The target is a DUF6957 family protein from Marinobacter.

Target sequence: MKMADTIIKDWFLVCLEYENNIVAQVLWGLVVKDNKGRWQPEDYVCTSKVIKHLADGVFLTKNSRYECSGKGRVVTLEAEAIFELRSGISPEEYLTLKGLKERGFQTD

Starting minibinder: MKRYIFRLLRRFFIRALLRGPGSKEERRELIKIYVELMKLLSKMSKKEAKKILEEFFKEAFGPKSFEEVFEELLENQPV

Structure prediction before any mutation:
């Protein structure tokens, strides 16, 4: 029916938590194809707020429809992580590096 | 130390403010900067690190609260 604006892979649905509430969801993923001509394959994207879950792996933001390829993951991160996500740190990398910080990088 | 940390934070957060996808090569560089920042901040007390980050946030976003910046990052984007 409708075509996706962007197809992403290796993707996460990120639930952003602030003061013990989920205040927004965003997608993070690697571009497979962008039908609006904005992005190259393998670029990362961190979307604006997801406003509707249309189907399994299909999401709508205010301006774009995303189709997510493959099995994704749902993660909950603190809302402050939005800066890291927008700068290209994946949700998995964020969790890994935050774990290392809490242990003090002592295994270095 | 503080001046160097601010320089790294500015390089890191400029990408966050550009809004939109970034290249694989750009991401690789930003990950290196992020790791360096985390190492530097881990060498000081949590109180000192929090103070530095709060000072940077005020420099970068002025009088805006976190909530105001968060909403702007999520609502006013073309993606």
């Amino acid at each position: 029916m409708k075509m996706a604006d962007t197809i992403i892979k290796d993707w996460f649905l990120v639930c952003l938590e602030y003061e013990n509430n989920i205040v927004a969801q965003v997608l993070w993923g690697l571009v497979v194809k962008d039908n609006k001509g904005r992005w190259q394959p393998e670029d990362y994207v961190c979307t604006s707020k997801v406003i509707k879950h249309l189907a399994d792996g299909v999401f709508l933001t205010k301006n774009s429809r995303y189709e997510c390829s493959g099995k994704g993951r749902v993660v909950t991160l603190e809302a402050e992580a939005i800066f890291e996500l927008r700068s290209g740190i994946s949700p998995e990398e964020y969790l890994t590096l935050k774990g290392l910080k809490e242990r003090g990088f002592q295994t270095d | 130390m503080k001046r160097y940390i601010f320089r790294l934070l500015r390089r890191f957060f400029i990408r966050a403010l550009l809004r939109g996808p970034g290249s694989k090569e750009e991401r690789r560089e930003l990950i290196k900067i992020y790791v360096e920042l985390m190492k530097l901040l881990s060498k000081m007390s949590k109180k000192e690190a929090k103070k530095i980050l709060e000072e940077f946030f005020k420099e970068a976003f002025g009088p805006k609260s976190f909530e105001e910046v968060f909403e702007e990052l999520l609502e006013n984007q073309p993606v």

All structures and binding outcomes here are computed predictions, not measurements.

## Step 1

The binder receives R27E, E75D and V79I. Its Arg27, in helix 2, lies against target Trp28 and Tyr44, hydrogen-bonds to the Gly88 backbone and pairs with Glu93. Binder Glu75 pairs with target Lys49, and the terminal Val79 touches target Trp39 and Thr47.

Predicted affinity comes out far behind the starting design, which remains the working design. The variant cannot be placed reliably; charge reversal beside target Glu93 is a plausible cause.

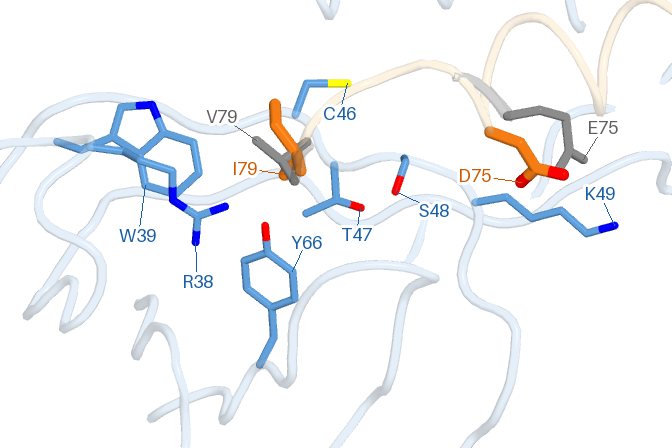
V79I and E75D near target Trp39, Thr47 and Lys49, with old side chains gray, new ones orange and target residues blue. These views use one predicted model apiece and draw its polar contacts as dashes; the text counts only contacts that most of the models share.

## Step 2

F12K and F13Y alter helix 1, and V35I helix 2. Binder Phe12 covers target Glu84, Ser87 and Ile89, while Phe13 meets target Phe83 and Val35 target Leu97.

The computed result is much weaker binding. Lys12 forms a salt bridge with target Glu84 but leaves Ile89, and binder Tyr34 loses its hydrogen bond to Glu84. Tyr13 keeps its contact, whereas Ile35 only grazes its partner. The charge pair probably cannot replace the lost nonpolar contact.

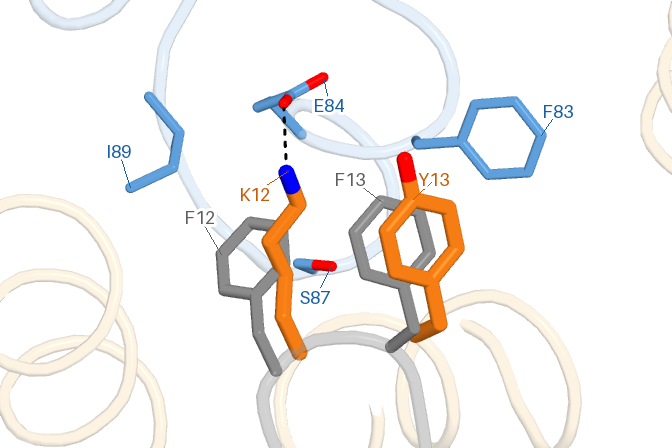
F12K and F13Y beside target Phe83, Glu84, Ser87 and Ile89.

## Step 3

A16E, F61W and F66H change binder residues around target Phe83. Ala16 skims it, Phe61 rests against it, and Phe66, in helix 4, also reaches target Tyr18, Ala79 and Glu80.

This binder is predicted to stick far worse than the working design, and its position is uncertain. Added charge, bulk and polarity may suit this largely nonpolar patch poorly.

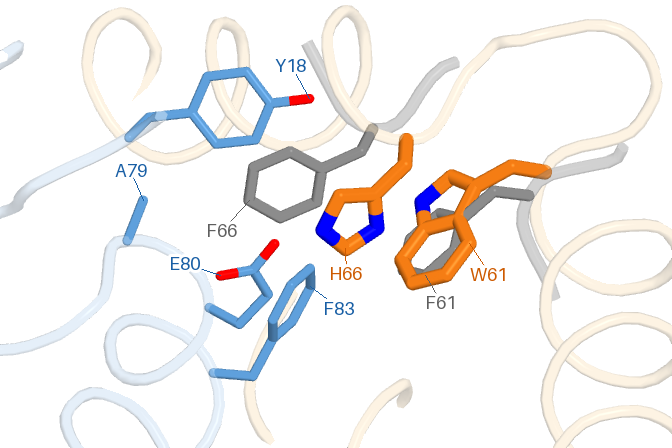
F66H and F61W near target Tyr18, Ala79, Glu80 and Phe83.

## Step 4

F70Q, L73Y and E75A all fall in helix 4. Binder Phe70 nestles among target Leu16, Val23, Ala24, Ala79 and Ile82. Leu73 touches target Ile82 and Phe83, and Glu75 pairs with target Lys49.

The binder likely binds much more loosely, and no dependable complex emerges. Glutamine seems a poor match for the hydrophobic pocket, though crowding by tyrosine or the missing salt bridge could contribute.

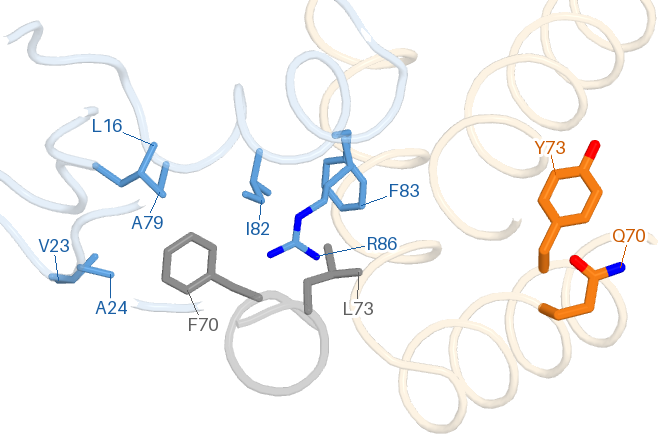
F70Q and L73Y, overlaid on the earlier pose, near target Leu16, Val23, Ile82 and Phe83.

## Step 5

F12N replaces the binder ring over target Ser87 and Ile89, and F61M a ring against target Phe83. P78Y changes a tail proline whose backbone bonds to target Arg38.

Against the working design, these substitutions confer greatly diminished predicted binding. Asn12 retains only a backbone hydrogen bond to target Ser87, and Met61 has no lasting contact. Tyr78 adds contact with target Arg38, apparently too little to offset the lost rings.

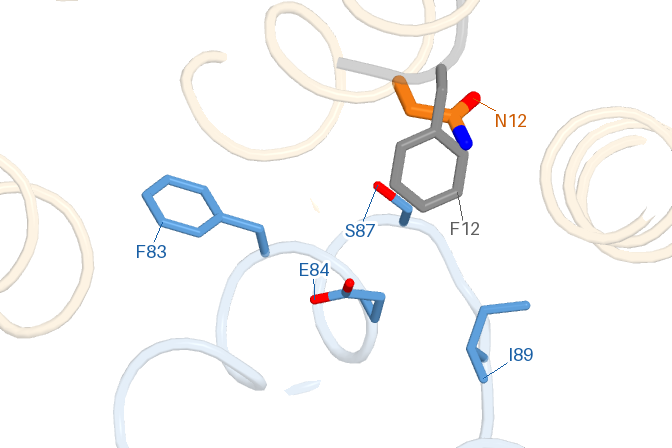
F12N beside target Phe83, Glu84, Ser87 and Ile89.

## Step 6

P21A and S23T alter the loop after helix 1, where binder Pro21 touches target Trp39 and Val45 and Ser23 brushes target Asp43 and Tyr44. M38I replaces a helix 2 residue against target Leu97, Lys101 and Phe105.

The model expects improved binding, and this variant becomes the working design. Ala21 and Thr23 keep their contacts, while Ile38 gives up target Lys101. Binder Gly20 gains a backbone hydrogen bond with target Cys46, and Leu73 now leans on target Arg86. Removing proline may let the loop settle along the target strand, but no substitution is tested alone.

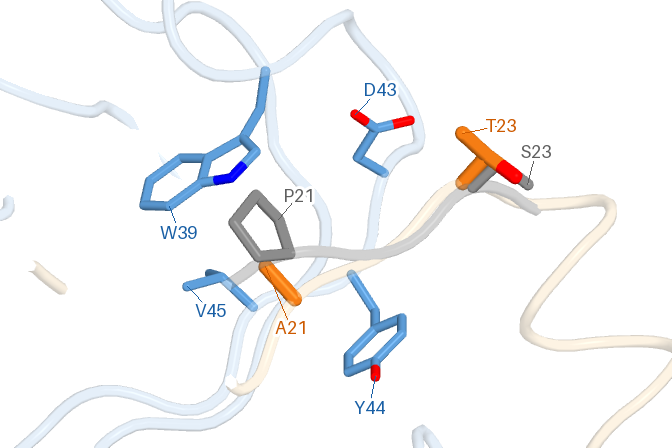
P21A and S23T along target Trp39, Asp43, Tyr44 and Val45.

## Step 7

F12Y adds a hydroxyl to the binder ring over target Ile89. L74I changes a residue touching target Ile82 and backbone-bonded to Lys49. V79E replaces the valine against target Trp39 and Thr47.

Predicted affinity comes out behind the working design. Ile74 preserves its contacts, but Tyr12 merely skims target Ser87, and Glu79 trades its contacts for a backbone bond to target Arg38. Both sites may prefer nonpolar side chains.

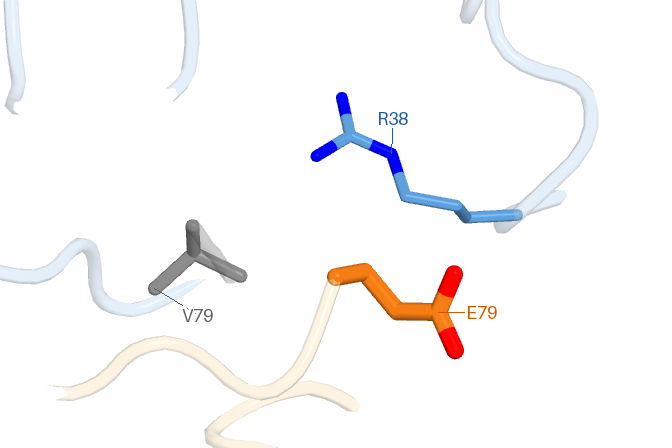
V79E near target Arg38, with the earlier binder overlaid on the new pose.

## Step 8

G20S changes the binder glycine bonded to target Cys46. Q77N and V79A shorten tail residues, Gln77 contacting target Asn63 and Arg86, and Val79 target Trp39 and Thr47.

Much weaker binding is computed. Asn77 now bonds to the target Cys46 backbone, which Ser20 releases, and Ala79 still touches target Trp39. Binder Leu74 and Glu75 lose their links to target Lys49, suggesting that the combination unsettles the end of helix 4.

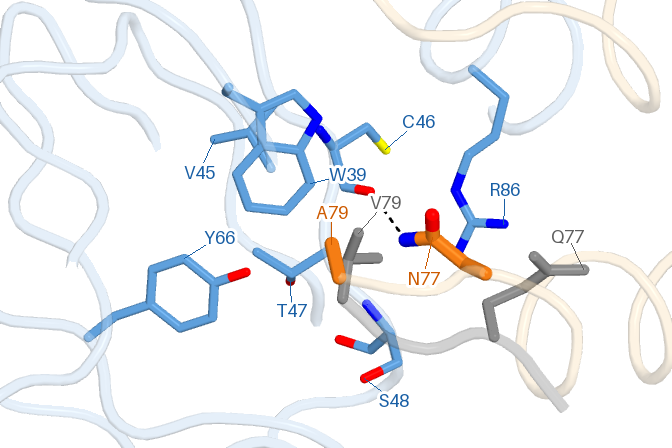
V79A and Q77N near target Trp39, Cys46, Thr47 and Arg86.

## Step 9

R27T shortens the binder arginine paired with target Glu93. F57W enlarges a helix 3 residue that grazes target Phe83, and L73Q replaces the leucine against target Ile82, Phe83 and Arg86.

This binder is expected to stick far worse, with no trustworthy placement. Threonine lacks arginine's reach and charge, and glutamine is polar where leucine covered nonpolar surface; either could be responsible.

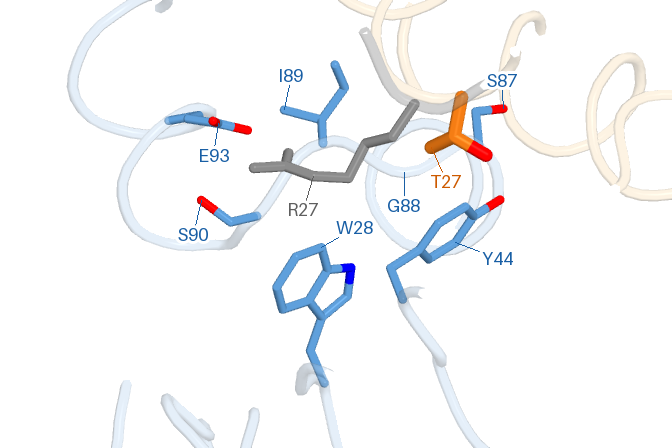
R27T, overlaid on the earlier pose, near target Trp28, Tyr44, Gly88 and Glu93.

## Step 10

F12H, R27Y and L73F put new rings at binder positions that contact target Ile89, Glu93 and Ile82, respectively.

The binder likely binds much more loosely, and its orientation is unresolved. Tyrosine cannot form arginine's salt bridge, histidine is more polar than phenylalanine, and a ring may not fit leucine's space. Their effects cannot be separated.

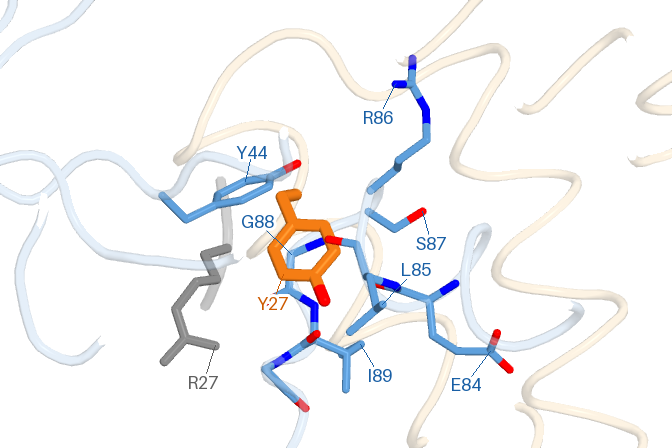
R27Y, overlaid on the earlier pose, near target Tyr44, Gly88 and Ile89.

## Step 11

L17A and E71L change binder residues that lightly touch target Arg86 and Lys49, respectively. L73E replaces the leucine against target Ile82, Phe83 and Arg86.

These substitutions confer sharply diminished predicted binding. Ala17 gains a backbone bond to target Arg86, and Leu71 makes no consistent contact. Glu73 pairs with the same arginine but abandons target Ile82 and Phe83, suggesting that nonpolar fit matters more here than charge.

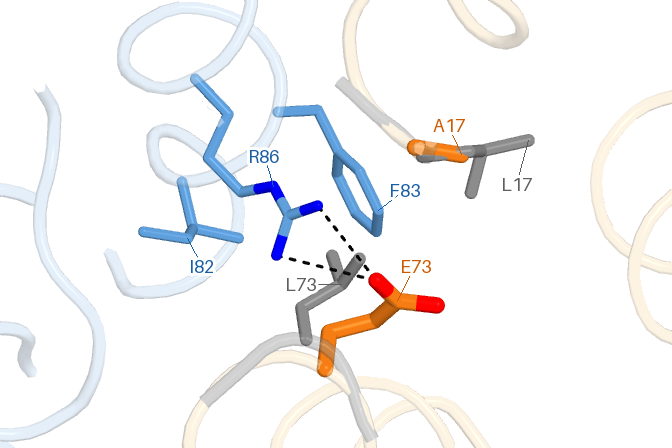
L73E and L17A beside target Ile82, Phe83 and Arg86.

## Step 12

R19M, Y34E and F66W come next. Binder Arg19 brushes target Arg86. Tyr34 hydrogen-bonds to target Glu84 and lies over Ile89 and Leu97, while Phe66 spans target Tyr18, Ala79, Glu80 and Phe83.

The model expects diminished binding. Met19 remains peripheral. Glu34 pairs with target Lys101 but sits near the like-charged Glu84, and Trp66 keeps only target Phe83. Repulsion and a poorly fitting ring are both plausible causes.

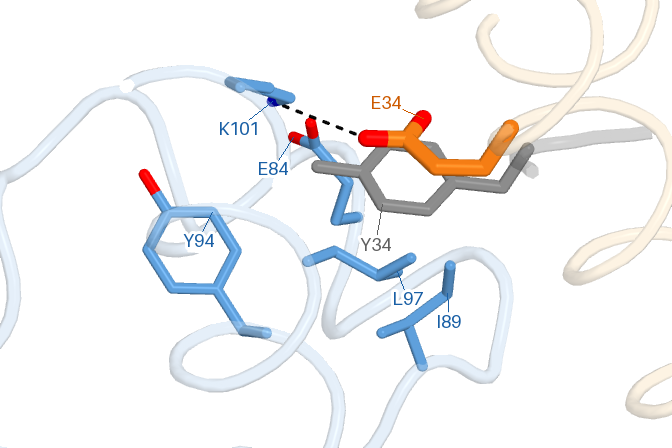
Y34E among target Glu84, Ile89, Leu97 and Lys101.

## Step 13

F12Q, F13R and R15Q alter helix 1, where binder Phe12 and Arg15 touch target Ser87 and Phe13 touches target Phe83.

Predicted affinity falls behind the working design. Arg13 still reaches its partner, but Gln12 and Gln15 disengage. Binder Ile31 also loses target Ile89, and Tyr34 its bond to target Glu84, so Phe12 may help organize neighboring contacts.

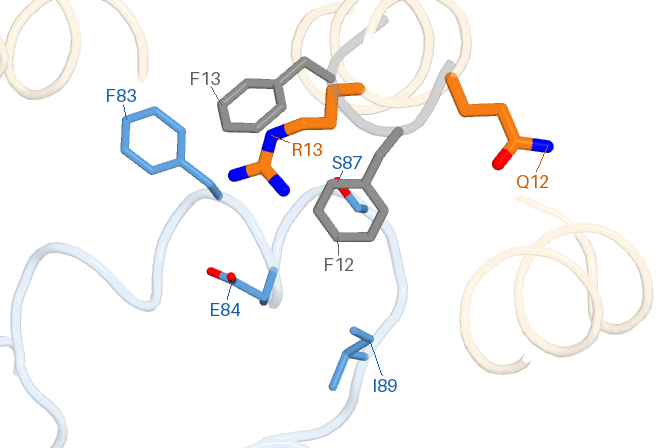
F12Q and F13R beside target Phe83, Glu84, Ser87 and Ile89.

## Step 14

R19H, L30A and V79A each shrink a binder side chain. Arg19 skims target Arg86, Leu30 rests against target Ser87, and Val79 touches target Trp39 and Thr47.

Tighter binding is computed, and this variant becomes the working design. His19 and Ala30 touch the target only lightly. Ala79 keeps both nonpolar contacts, and its backbone bonds to target Thr61 and Tyr66 instead of Ser48 and Thr61. A better-seated tail or less positive charge near target Arg86 may help, but the contacts do not settle this. V79A also appears in step 8, so its partners evidently matter.

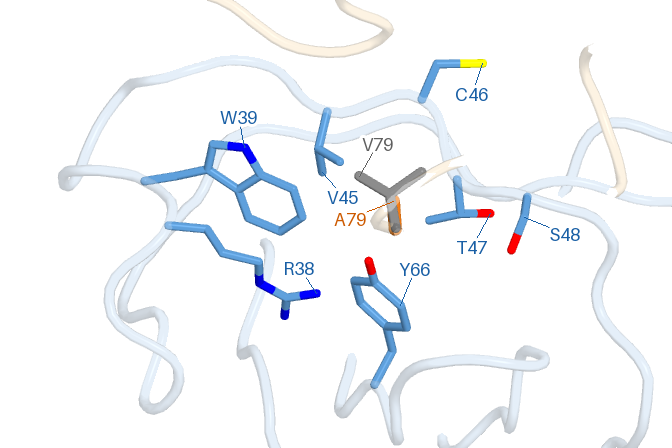
V79A among target Trp39, Thr47, Ser48 and Tyr66.

## Step 15

H19D and G20D add acids where the binder brushes target Arg86 and bonds to target Cys46. F66I removes the ring spanning target Tyr18 to Phe83.

This binder is predicted to stick far worse. Both aspartates keep the earlier contacts, but Ile66 only grazes target Tyr18 and Glu80. Binder Phe70 shifts from target Leu16 and Val23 toward Glu80 and Phe83, suggesting that Phe66 helps hold it in its pocket.

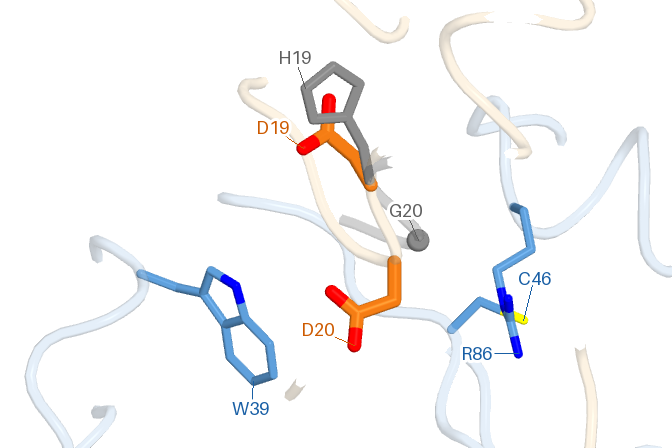
G20D and H19D near target Trp39, Cys46 and Arg86.

## Step 16

G20S and Q77N return, now with A49R. Binder Gly20 bonds to target Cys46, Gln77 skims target Ser48 and Asn63, and Ala49, in helix 3, has no regular contact.

The binder likely binds about as before, and the working design stands. Ser20 keeps the backbone bond, Arg49 pairs with target Glu102, and Asn77 bonds to the backbone of target Cys46 and Thr47. Losses may cancel these gains: binder Leu74 releases target Lys49, and Ile38 leaves target Leu97.

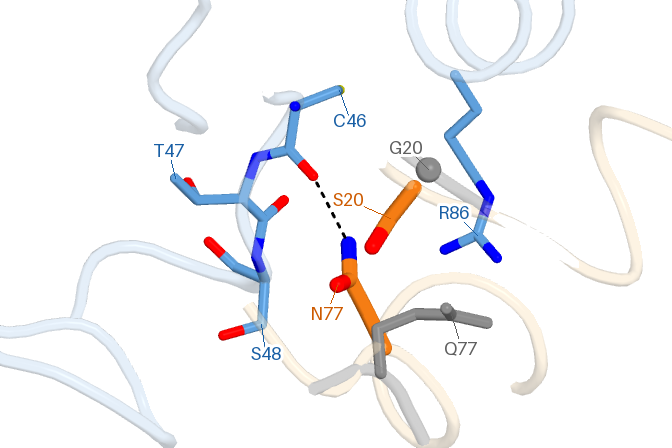
Q77N and G20S near target Cys46, Thr47, Ser48 and Arg86.

## Step 17

G20S, at the bond to target Cys46, joins F66L and L74V. Binder Phe66 covers target Tyr18 and Phe83, while Leu74 contacts target Lys49 and Ile82.

Together they confer greatly diminished predicted binding, without a reliable docking position. Because Ser20 is tolerated in step 16, the smaller helix 4 side chains are the likelier cause.

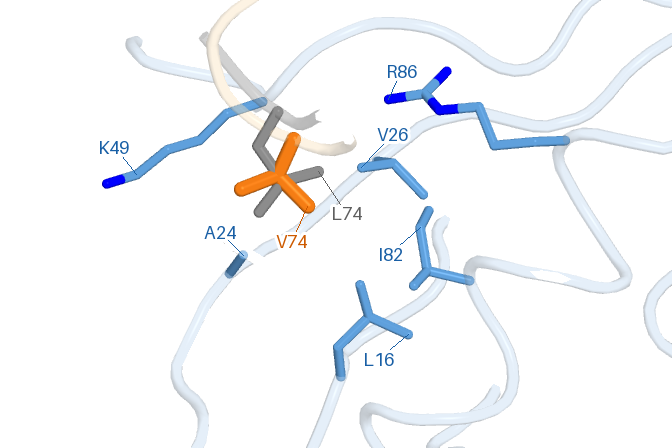
L74V near target Leu16, Ala24, Lys49 and Ile82.

## The final design

The best design comes from step 14 and carries R19H, P21A, S23T, L30A, M38I and V79A. Its interface is confidently modelled, and its predicted binding is far better than that of the starting design.

Final sequence: MKRYIFRLLRRFFIRALLHGAGTKEERREAIKIYVELIKLLSKMSKKEAKKILEEFFKEAFGPKSFEEVFEELLENQPA

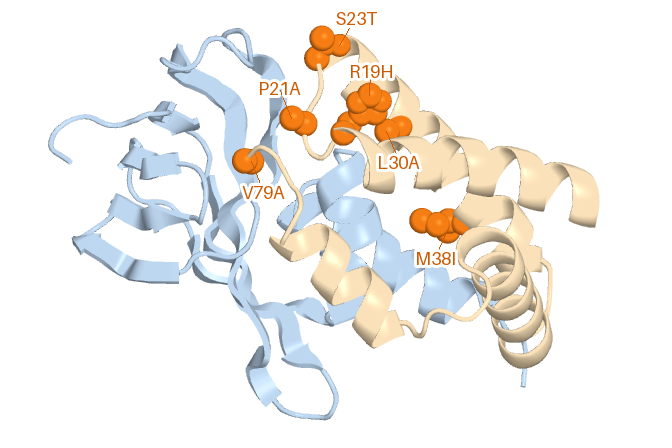
The final complex, with the target pale blue, the binder pale orange and side chains that differ from the start as orange spheres.

The predictions favor close nonpolar coverage of the target surface around Ile82 and Phe83, supplied by binder Phe13, Phe66, Phe70, Leu73 and Leu74. At the neighboring patch of target Ser87, Ile89 and Leu97, they favor binder Phe12, Tyr34 and the aliphatic residues of helix 2, with Tyr34 hydrogen-bonding to target Glu84. Binder Arg27 provides a long, positive side chain for target Glu93, and Glu75 an acid for target Lys49. Small residues at binder positions 20 to 22 and 79 appear to suit backbone hydrogen bonding and the surface around target Trp39.

The predictions disfavor replacing binder Phe12, Arg27, Phe66 or Leu73, even with another hydrophobic residue, and trading nonpolar contact for a new salt bridge. Because every step combines substitutions, these preferences for individual positions remain inferences.